Engineer: The target is the YchJ-like middle NTF2-like domain-containing protein from Flavobacteriales: MNCPCCSGKSYEECCKPYHTGEKHAPTAEALMRSRFSAFAIPNGEYLMETTLPGKRKYHNKQDLQEWGEINEWTKLEIIQTPALNHVEFKAYYTDQDGHPQIHHEFSVFQKMHERWYYVSGEFLN

The starting binder is a nanobody, numbered sequentially along its chain: QLQLVESGGGLVQAGGSMRLSCAASRNLGSYTLGWHRQAPGKQRELVAKISPRRITYADSVKGRFTISRDNTKNTVYLQMNSLKVEDTAVYYCAAVDYYAGKTYWGQGTQVTVSS

A model of the two together, with the target as the first chain:
Amino acid sequence: MNCPCCSGKSYEECCKPYHTGEKHAPTAEALMRSRFSAFAIPNGEYLMETTLPGKRKYHNKQDLQEWGEINEWTKLEIIQTPALNHVEFKAYYTDQDGHPQIHHEFSVFQKMHERWYYVSGEFLN
Amino acid sequence: QLQLVESGGGLVQAGGSMRLSCAASRNLGSYTLGWHRQAPGKQRELVAKISPRRITYADSVKGRFTISRDNTKNTVYLQMNSLKVEDTAVYYCAAVDYYAGKTYWGQGTQVTVSS
């Protein structure tokens, strides 16, 4: 199956190794793509595991899983990567009512102990 | 930016009813939306939340308050019946963005319940 992150590769060659723990995402962009795929599969455990440890208490794995499940994730567009730890992207999805939506975000990541983690994002537009 | 604007607050006598509205600047069909309140000298507390799969109420308002949403109008409502003086607070609309891991807040609307 094509990888949901829109890399042009198969899921098996792109995000699956990250989701199974075989590899860790080597860059903030790779982590961002793998997290988008994790909403689309869905994989709430991966979303929790890749959230900065100190911020995990503010999240619920089941809620992340459910949010991935109720939306139909259609496209990821990387707009820019202006710094090593920054990614600006648009995530396209169809909500549960059938309406197309765009989640436009400027995201911040942090590398800790050789692993990238999602820290926070600012919702644009 | 996502913007949330509350309306419908004001003064009401105990036992009365009031409906709050929260207009969003964009469609939030899959988001968890909610109402919180903050009484003078107290911490902000959850009143009600609505997600695509479930509705949750604080124990203090169950049976009296009803949360609903109209996605065609990008609006979430709080119908408050059988109001008590203890319900006096500033009521805030909230939207949870699970992708960004953050909550967006409105400016608040005052609800005052007189005896």

Analyst: All the structures and binding effects here come from computation, not measurement.

Engineer: The first step is Arg26Ser, in the binder's CDR1 loop. What does it do?

Analyst: Arg26Ser gives a poorer predicted binder. A long, positively charged side chain becomes a short, neutral one, but neither version can be placed reliably on the target, so no contact explains the drop. The starting design remains the parent sequence, on which the next replacement is made.

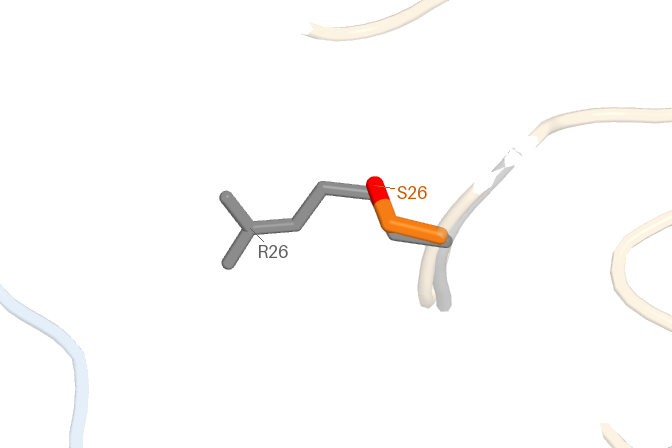
Arg26Ser with the old binder laid onto the new pose, the old side chain gray and the new one orange; target residues, blue in close-ups, are too distant to appear. Dashes in these pictures mark polar contacts in a single prediction; the discussion ignores those that don't recur across predictions.

Engineer: What about Arg54Gln + Tyr98Arg, in CDR2 and CDR3?

Analyst: That pair is a poorer predicted binder and is dropped. It removes a positive charge from one loop and puts one in place of an aromatic ring in the other. With the binding position still uncertain, I can't say which matters.

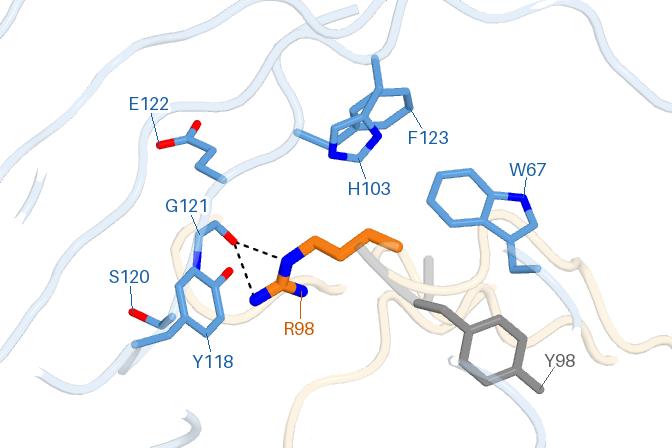
Tyr98Arg with target residues including Trp67, His103, Tyr118 and Phe123.

Engineer: How does Ala100Trp, in CDR3, fare?

Analyst: As a predicted binder, it is about level with the parent sequence, so alanine stays. Exchanging a methyl group for a large indole ring leaves the nanobody without a well-defined place on the target, as before.

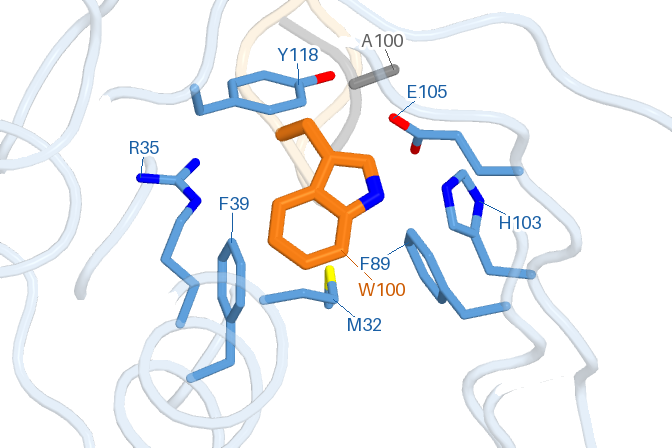
Ala100Trp with target residues including Phe39, His103, Glu105 and Tyr118.

Engineer: And Gly29Leu + Tyr99Asp, in CDR1 and CDR3?

Analyst: The result is a poorer predicted binder, and neither is kept. A flexible glycine gains a hydrophobic side chain, while an aromatic ring gives way to a short acid. There are no trustworthy contacts to compare.

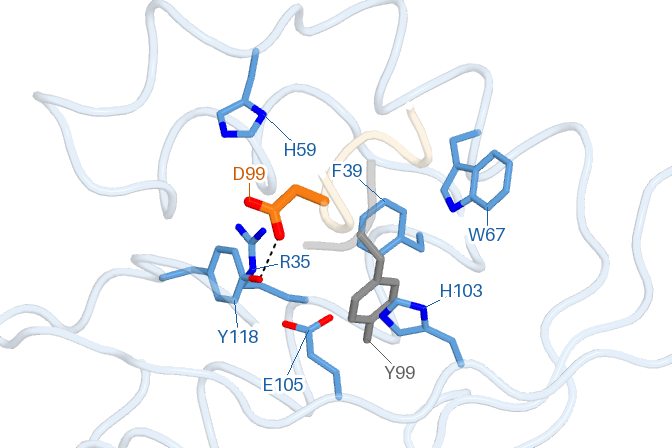
Tyr99Asp with target residues including Arg35, Phe39, Trp67 and His103.

Engineer: What comes of Arg26Phe + Tyr99Glu, in those same loops?

Analyst: This is also a poorer predicted binder, so the parent sequence stands. Losing binder Arg26 and placing an acid at position 99 have each accompanied a decline already. Either could be responsible, and the docking is too uncertain to decide.

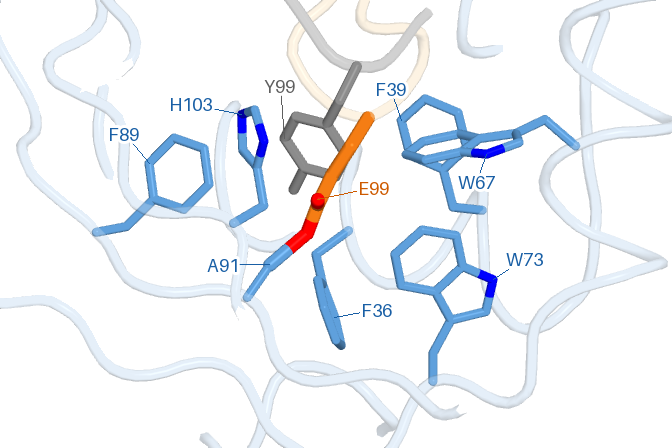
Tyr99Glu with target residues including Phe39, Trp67, Trp73 and His103.

Engineer: What does Arg53Gly do in CDR2?

Analyst: It makes a poorer predicted binder, and arginine is retained. Glycine removes a positive charge and loosens the backbone. Either might cost something, though neither design has a dependable placement to show it.

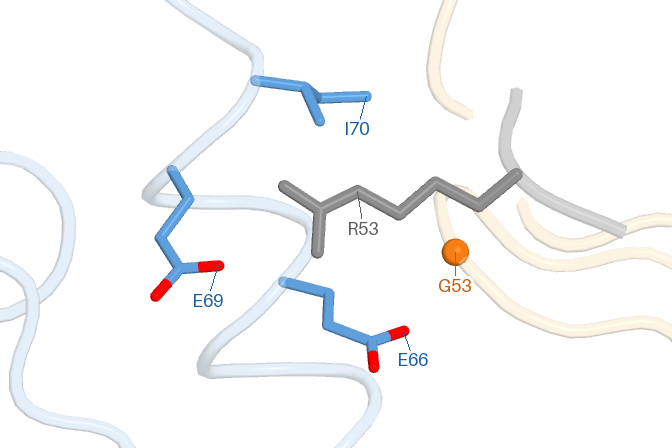
Arg53Gly with the target's Glu66, Glu69 and Ile70.

Engineer: What about Ala100Gln, in CDR3?

Analyst: Ala100Gln is a far better predicted binder and becomes the parent sequence. The nanobody now has a well-defined position, with its Gln100 lying against the target's Glu105, Gly121 and Phe123. Glutamine reaches farther than alanine and ends in an amide that can both donate and accept hydrogen bonds. Since tryptophan made no real difference here, I infer that this spot suits a slender, polar side chain and that size alone is insufficient.

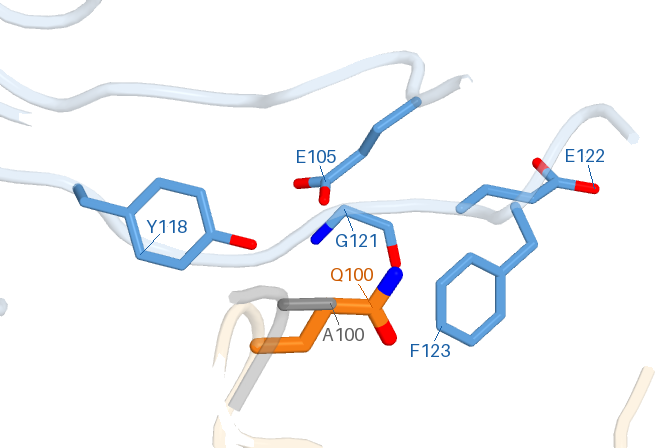
Ala100Gln with target residues including Glu105, Gly121 and Phe123.

Engineer: How does Gly29Ser + Gly101Asn, in CDR1 and CDR3, compare with that?

Analyst: It is a far poorer predicted binder and is discarded. In the parent sequence, Gly29 grazes target Trp67, and Gly101 brushes target Tyr58 and His59. After the replacements, the binding position is uncertain again. One of the new side chains may crowd the interface or alter a loop's shape, but this step doesn't separate them.

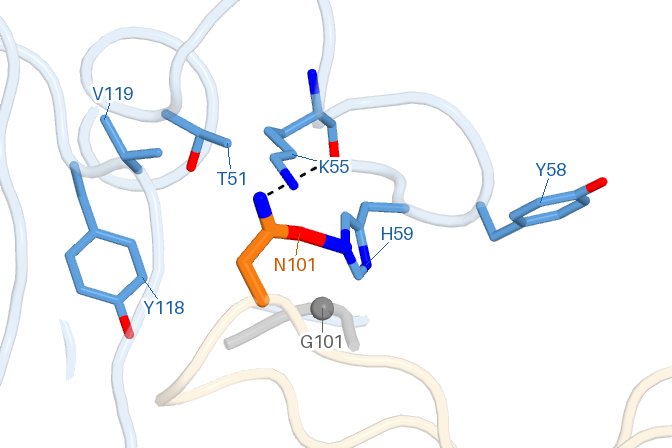
Gly101Asn with target residues including Lys55, Tyr58 and His59.

Engineer: And Ser30Tyr, in CDR1?

Analyst: Tyrosine there gives a poorer predicted binder, so serine stays. Binder Ser30 rests against target Trp67, and tyrosine keeps that contact while also reaching target His103 and Phe123. The added contacts don't explain the decline, and they show that touching more of the target need not improve a design.

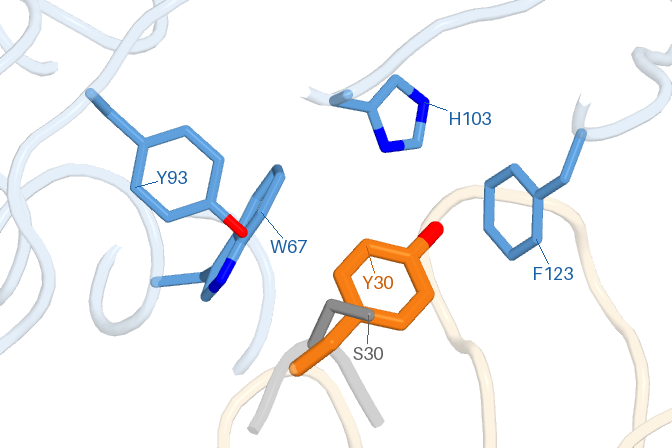
Ser30Tyr with the target's Trp67, Tyr93, His103 and Phe123.

Engineer: What happens with Arg54Thr + Gln100Lys, in CDR2 and CDR3?

Analyst: A much poorer predicted binder results, and the parent sequence is unchanged. Binder Arg54 lies against target Gln62 and forms salt bridges with target Asp63 and Glu66, which a short, neutral threonine cannot do. Lysine, meanwhile, puts a charged amine in place of the amide beside target Glu105, Gly121 and Phe123. The variant no longer docks reliably, and either replacement could account for that.

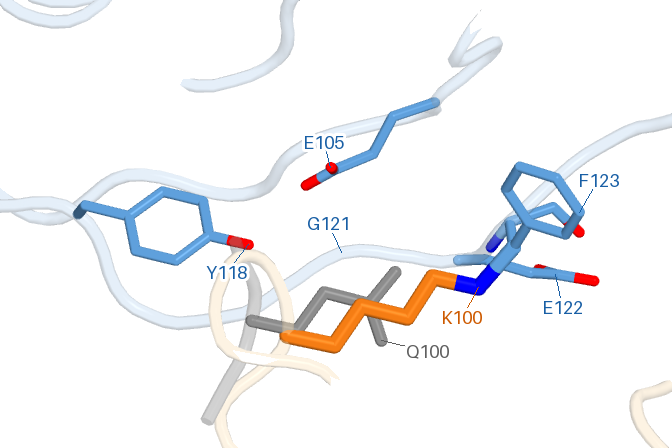
Gln100Lys with target residues including Glu105, Gly121 and Phe123.

Engineer: What about Gly29Asn + Tyr99Phe, in CDR1 and CDR3?

Analyst: Together they make a better predicted binder, and both enter the parent sequence. Where binder Gly29 only skimmed target Trp67, Asn29 makes a backbone hydrogen bond to it and also hydrogen-bonds to target Asp95. Binder Phe99 keeps tyrosine's contacts with target Phe39, Trp73 and His103 and adds Trp67 and Tyr93. Nearby, binder Tyr98 gains contact with target Leu64. A ring without a hydroxyl plausibly suits this largely aromatic pocket, but the new hydrogen bonds could matter as much.

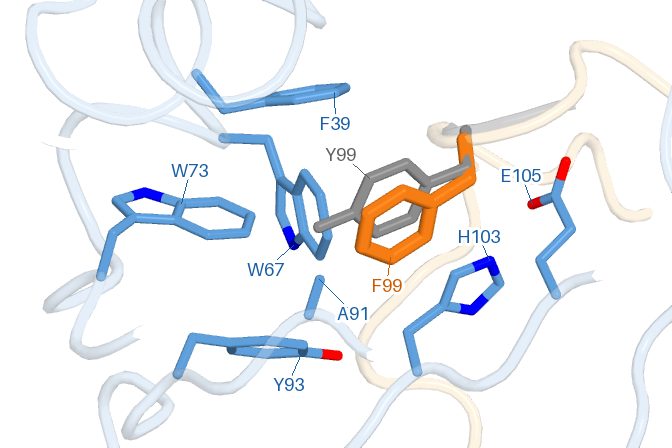
Tyr99Phe with target residues including Phe39, Trp67, Trp73, Tyr93 and His103.

Engineer: How does Gly101Ser, in CDR3, turn out?

Analyst: Gly101Ser is a better predicted binder and is carried forward. Glycine's backbone hydrogen bond to target His59 gives way to serine's contact with target Lys55. Binder Phe99 also gains a backbone hydrogen bond to target Tyr118, while binder Gln100 stops packing against target Gly121. My inference is that a small side chain fits here and settles the neighbouring backbone more favorably.

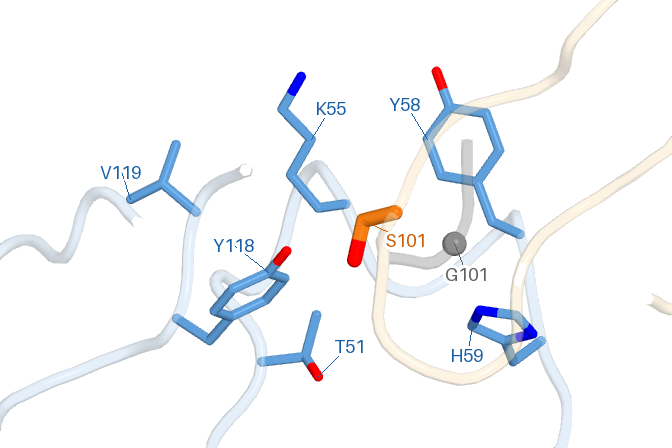
Gly101Ser with target residues including Lys55, His59 and Tyr118.

Engineer: What does Ser30Pro do in CDR1?

Analyst: It yields a poorer predicted binder and is set aside. Proline touches target Trp67 just as serine does, and binder Pro52 gains contact with target Ile70, so the contacts offer no clear cause. Proline restricts the backbone and lacks serine's hydroxyl, either of which might disfavor it in this loop.

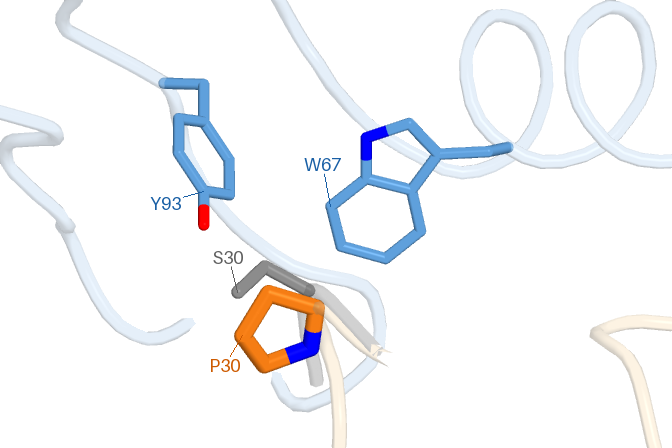
Ser30Pro with the target's Trp67 and Tyr93.

Engineer: And Arg26His + Phe99Tyr, in CDR1 and CDR3?

Analyst: That is a far poorer predicted binder, so the parent sequence holds. Binder Arg26 leans on target Phe123, whereas histidine finds no consistent partner. Binder Tyr99 keeps the backbone bond to target Tyr118 and adds a hydrogen bond to target Trp67, but loses phenylalanine's contacts with target Ala91 and Tyr93. Binder Asn29 also loses its backbone bond to target Trp67, and binder Tyr98 its contact with target Asp63. The hydroxyl may unsettle the pocket, although every step that replaces Arg26 has also fared worse.

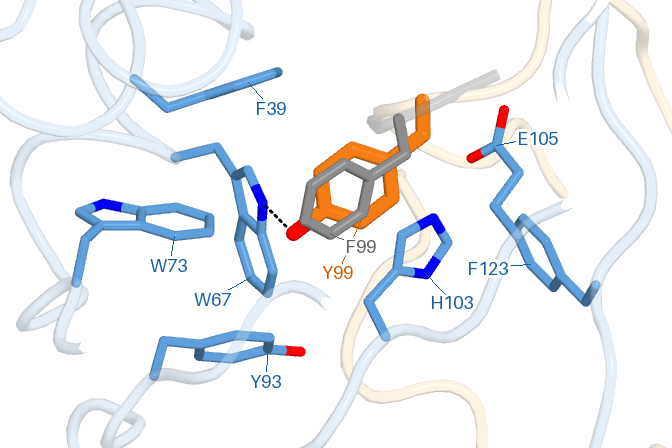
Phe99Tyr with target residues including Phe39, Trp67, Trp73 and Tyr93.

Engineer: What comes of Ser30Phe + Lys102Trp, in CDR1 and CDR3?

Analyst: The pair makes a much poorer predicted binder, and neither is adopted. Binder Phe30 adds target Tyr93 to serine's contact with Trp67, while binder position 102 trades a faint touch on target Tyr58 for one on His59. Binder Pro52 gains target Ile70, but binder Val96 loses target Tyr58. Target Trp67 also loses its backbone bond from binder Asn29 and its packing with binder Phe99. A bulky ring at position 30 may disturb that arrangement, though the tryptophan could contribute.

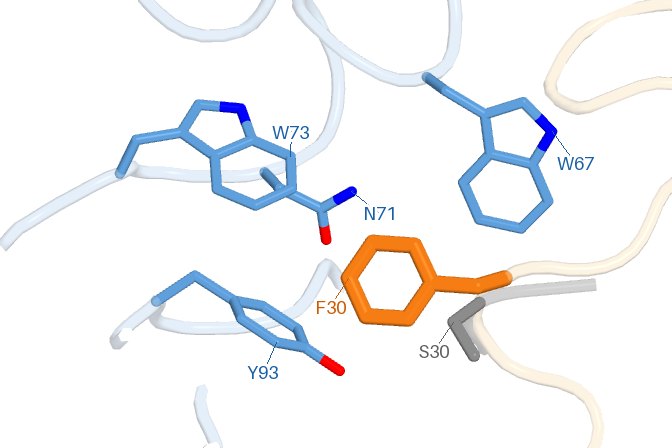
Ser30Phe with the target's Trp67, Asn71, Trp73 and Tyr93.

Engineer: How about Lys102Phe + Thr103Ser, both in CDR3?

Analyst: This one is a better predicted binder and becomes the parent sequence. Binder Phe102 only brushes target Tyr58, as lysine did, and binder Ser103 rests against that ring, as threonine did. Binder Tyr98 loses contact with target Asp63. These contacts don't account for the gain. Trading a charge for a ring, or removing threonine's methyl branch, might favor the loop's bound shape, but neither replacement can take the credit alone.

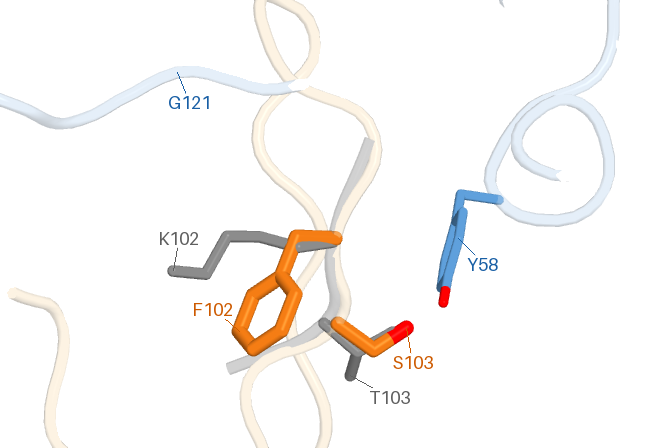
Lys102Phe + Thr103Ser with the target's Tyr58 and Gly121.

Engineer: What happens with Ser30Leu + Tyr98Leu, in CDR1 and CDR3?

Analyst: They produce a far poorer predicted binder and are dropped. Both original residues lie against target Trp67. Binder Leu30 extends to target Trp73, Tyr93 and His103, and binder Leu98 to target Phe39 and Phe123, while the nanobody shifts. Its Arg26 gains a hydrogen bond to the backbone of target Phe123, and its Phe99 and Ser101 gain packing with target Tyr118 and Ser120, respectively. However, target Asp63 loses its salt bridge with binder Lys49 and its hydrogen bond with binder Ser51, and binder Val96 leaves target Tyr58. The extra hydrophobic contact seems to come at the expense of polar anchoring by CDR2.

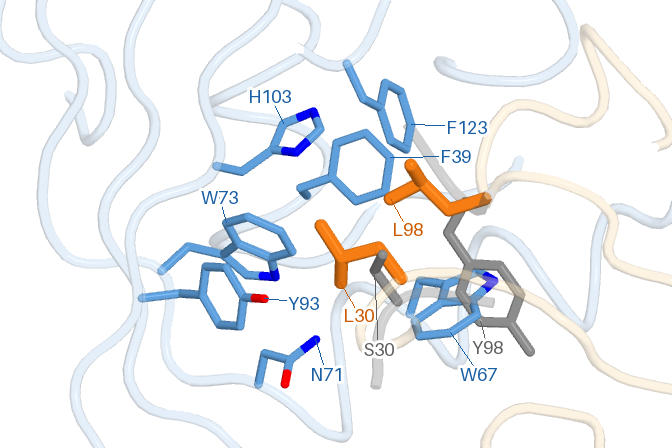
Ser30Leu + Tyr98Leu with target residues including Phe39, Trp67, Trp73 and Phe123.

Engineer: And Asn27Val + Ser101Ile, in CDR1 and CDR3?

Analyst: That variant is a much poorer predicted binder, leaving the parent sequence in place. Binder Asn27 grazes target Gln101, while valine has no stable contact. At binder position 101, isoleucine meets target His59 instead of Lys55. In CDR2, Ser51 loses its hydrogen bond to target Asp63, and Pro52 trades target Asp63 and Glu66 for Ile70. Isoleucine may be too bulky, which would fit the earlier result with asparagine there, but both came with a second replacement.

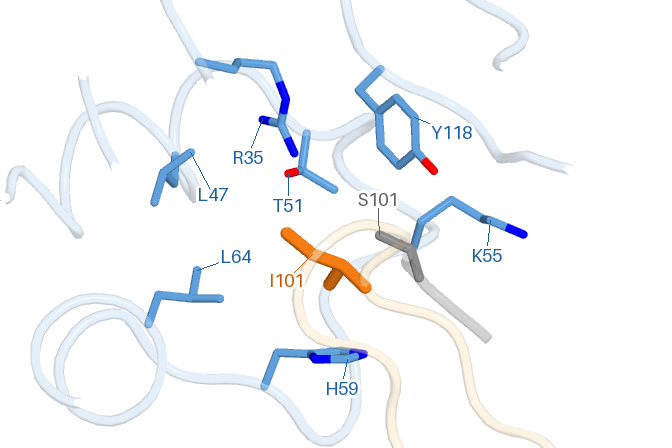
Ser101Ile with target residues including Lys55, His59, Leu64 and Tyr118.

Engineer: Which design comes out best overall?

Analyst: The one carrying Gly29Asn + Tyr99Phe + Ala100Gln + Gly101Ser + Lys102Phe + Thr103Ser, a far better predicted binder than the start, with a confidently modelled interface. Its sequence is: QLQLVESGGGLVQAGGSMRLSCAASRNLNSYTLGWHRQAPGKQRELVAKISPRRITYADSVKGRFTISRDNTKNTVYLQMNSLKVEDTAVYYCAAVDYFQSFSYWGQGTQVTVSS

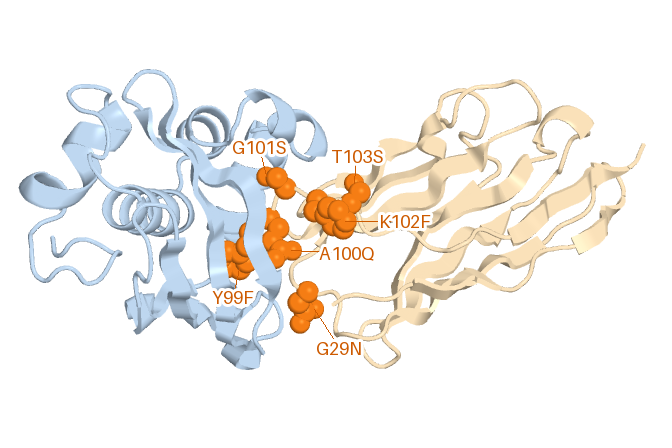
The whole final complex, with the target pale blue, the binder pale orange and the side chains that differ from the start as orange spheres.

Engineer: So what does this target want from a binder?

Analyst: The predictions favor a CDR3 that combines aromatic packing with hydrogen bonds. The clearest evidence is for glutamine at binder position 100 and a small serine at 101, each of which helps as a lone replacement. In the final model, the glutamine lies against target Glu105 and Phe123, bonds to the backbone of target Gly121, and uses its own backbone to bond to target His59. Beside it, binder Phe99 occupies the pocket of target Phe39, Trp73, Ala91, Tyr93 and His103, and binder Tyr98 rests on target Trp67. Support for binder Phe99, Phe102 and Ser103 comes only from paired replacements.

In CDR2, the predictions favor positive and polar side chains facing the target's acidic helix. Binder Lys49 and Ser51 engage target Asp63, binder Arg54 pairs with target Asp63 and Glu66, and binder Arg53 with target Glu69. In CDR1, they favor Arg26 against target Phe123, a small Ser30 against target Trp67 and, less certainly, Asn29 bonding to target Asp95.

They disfavor removing those arginines or putting proline or a bulky side chain at binder position 30. Paired steps also caution against acids or tyrosine at 99, lysine at 100 and larger side chains at 101, and against extra hydrophobic contact that costs CDR2 its hold on target Asp63.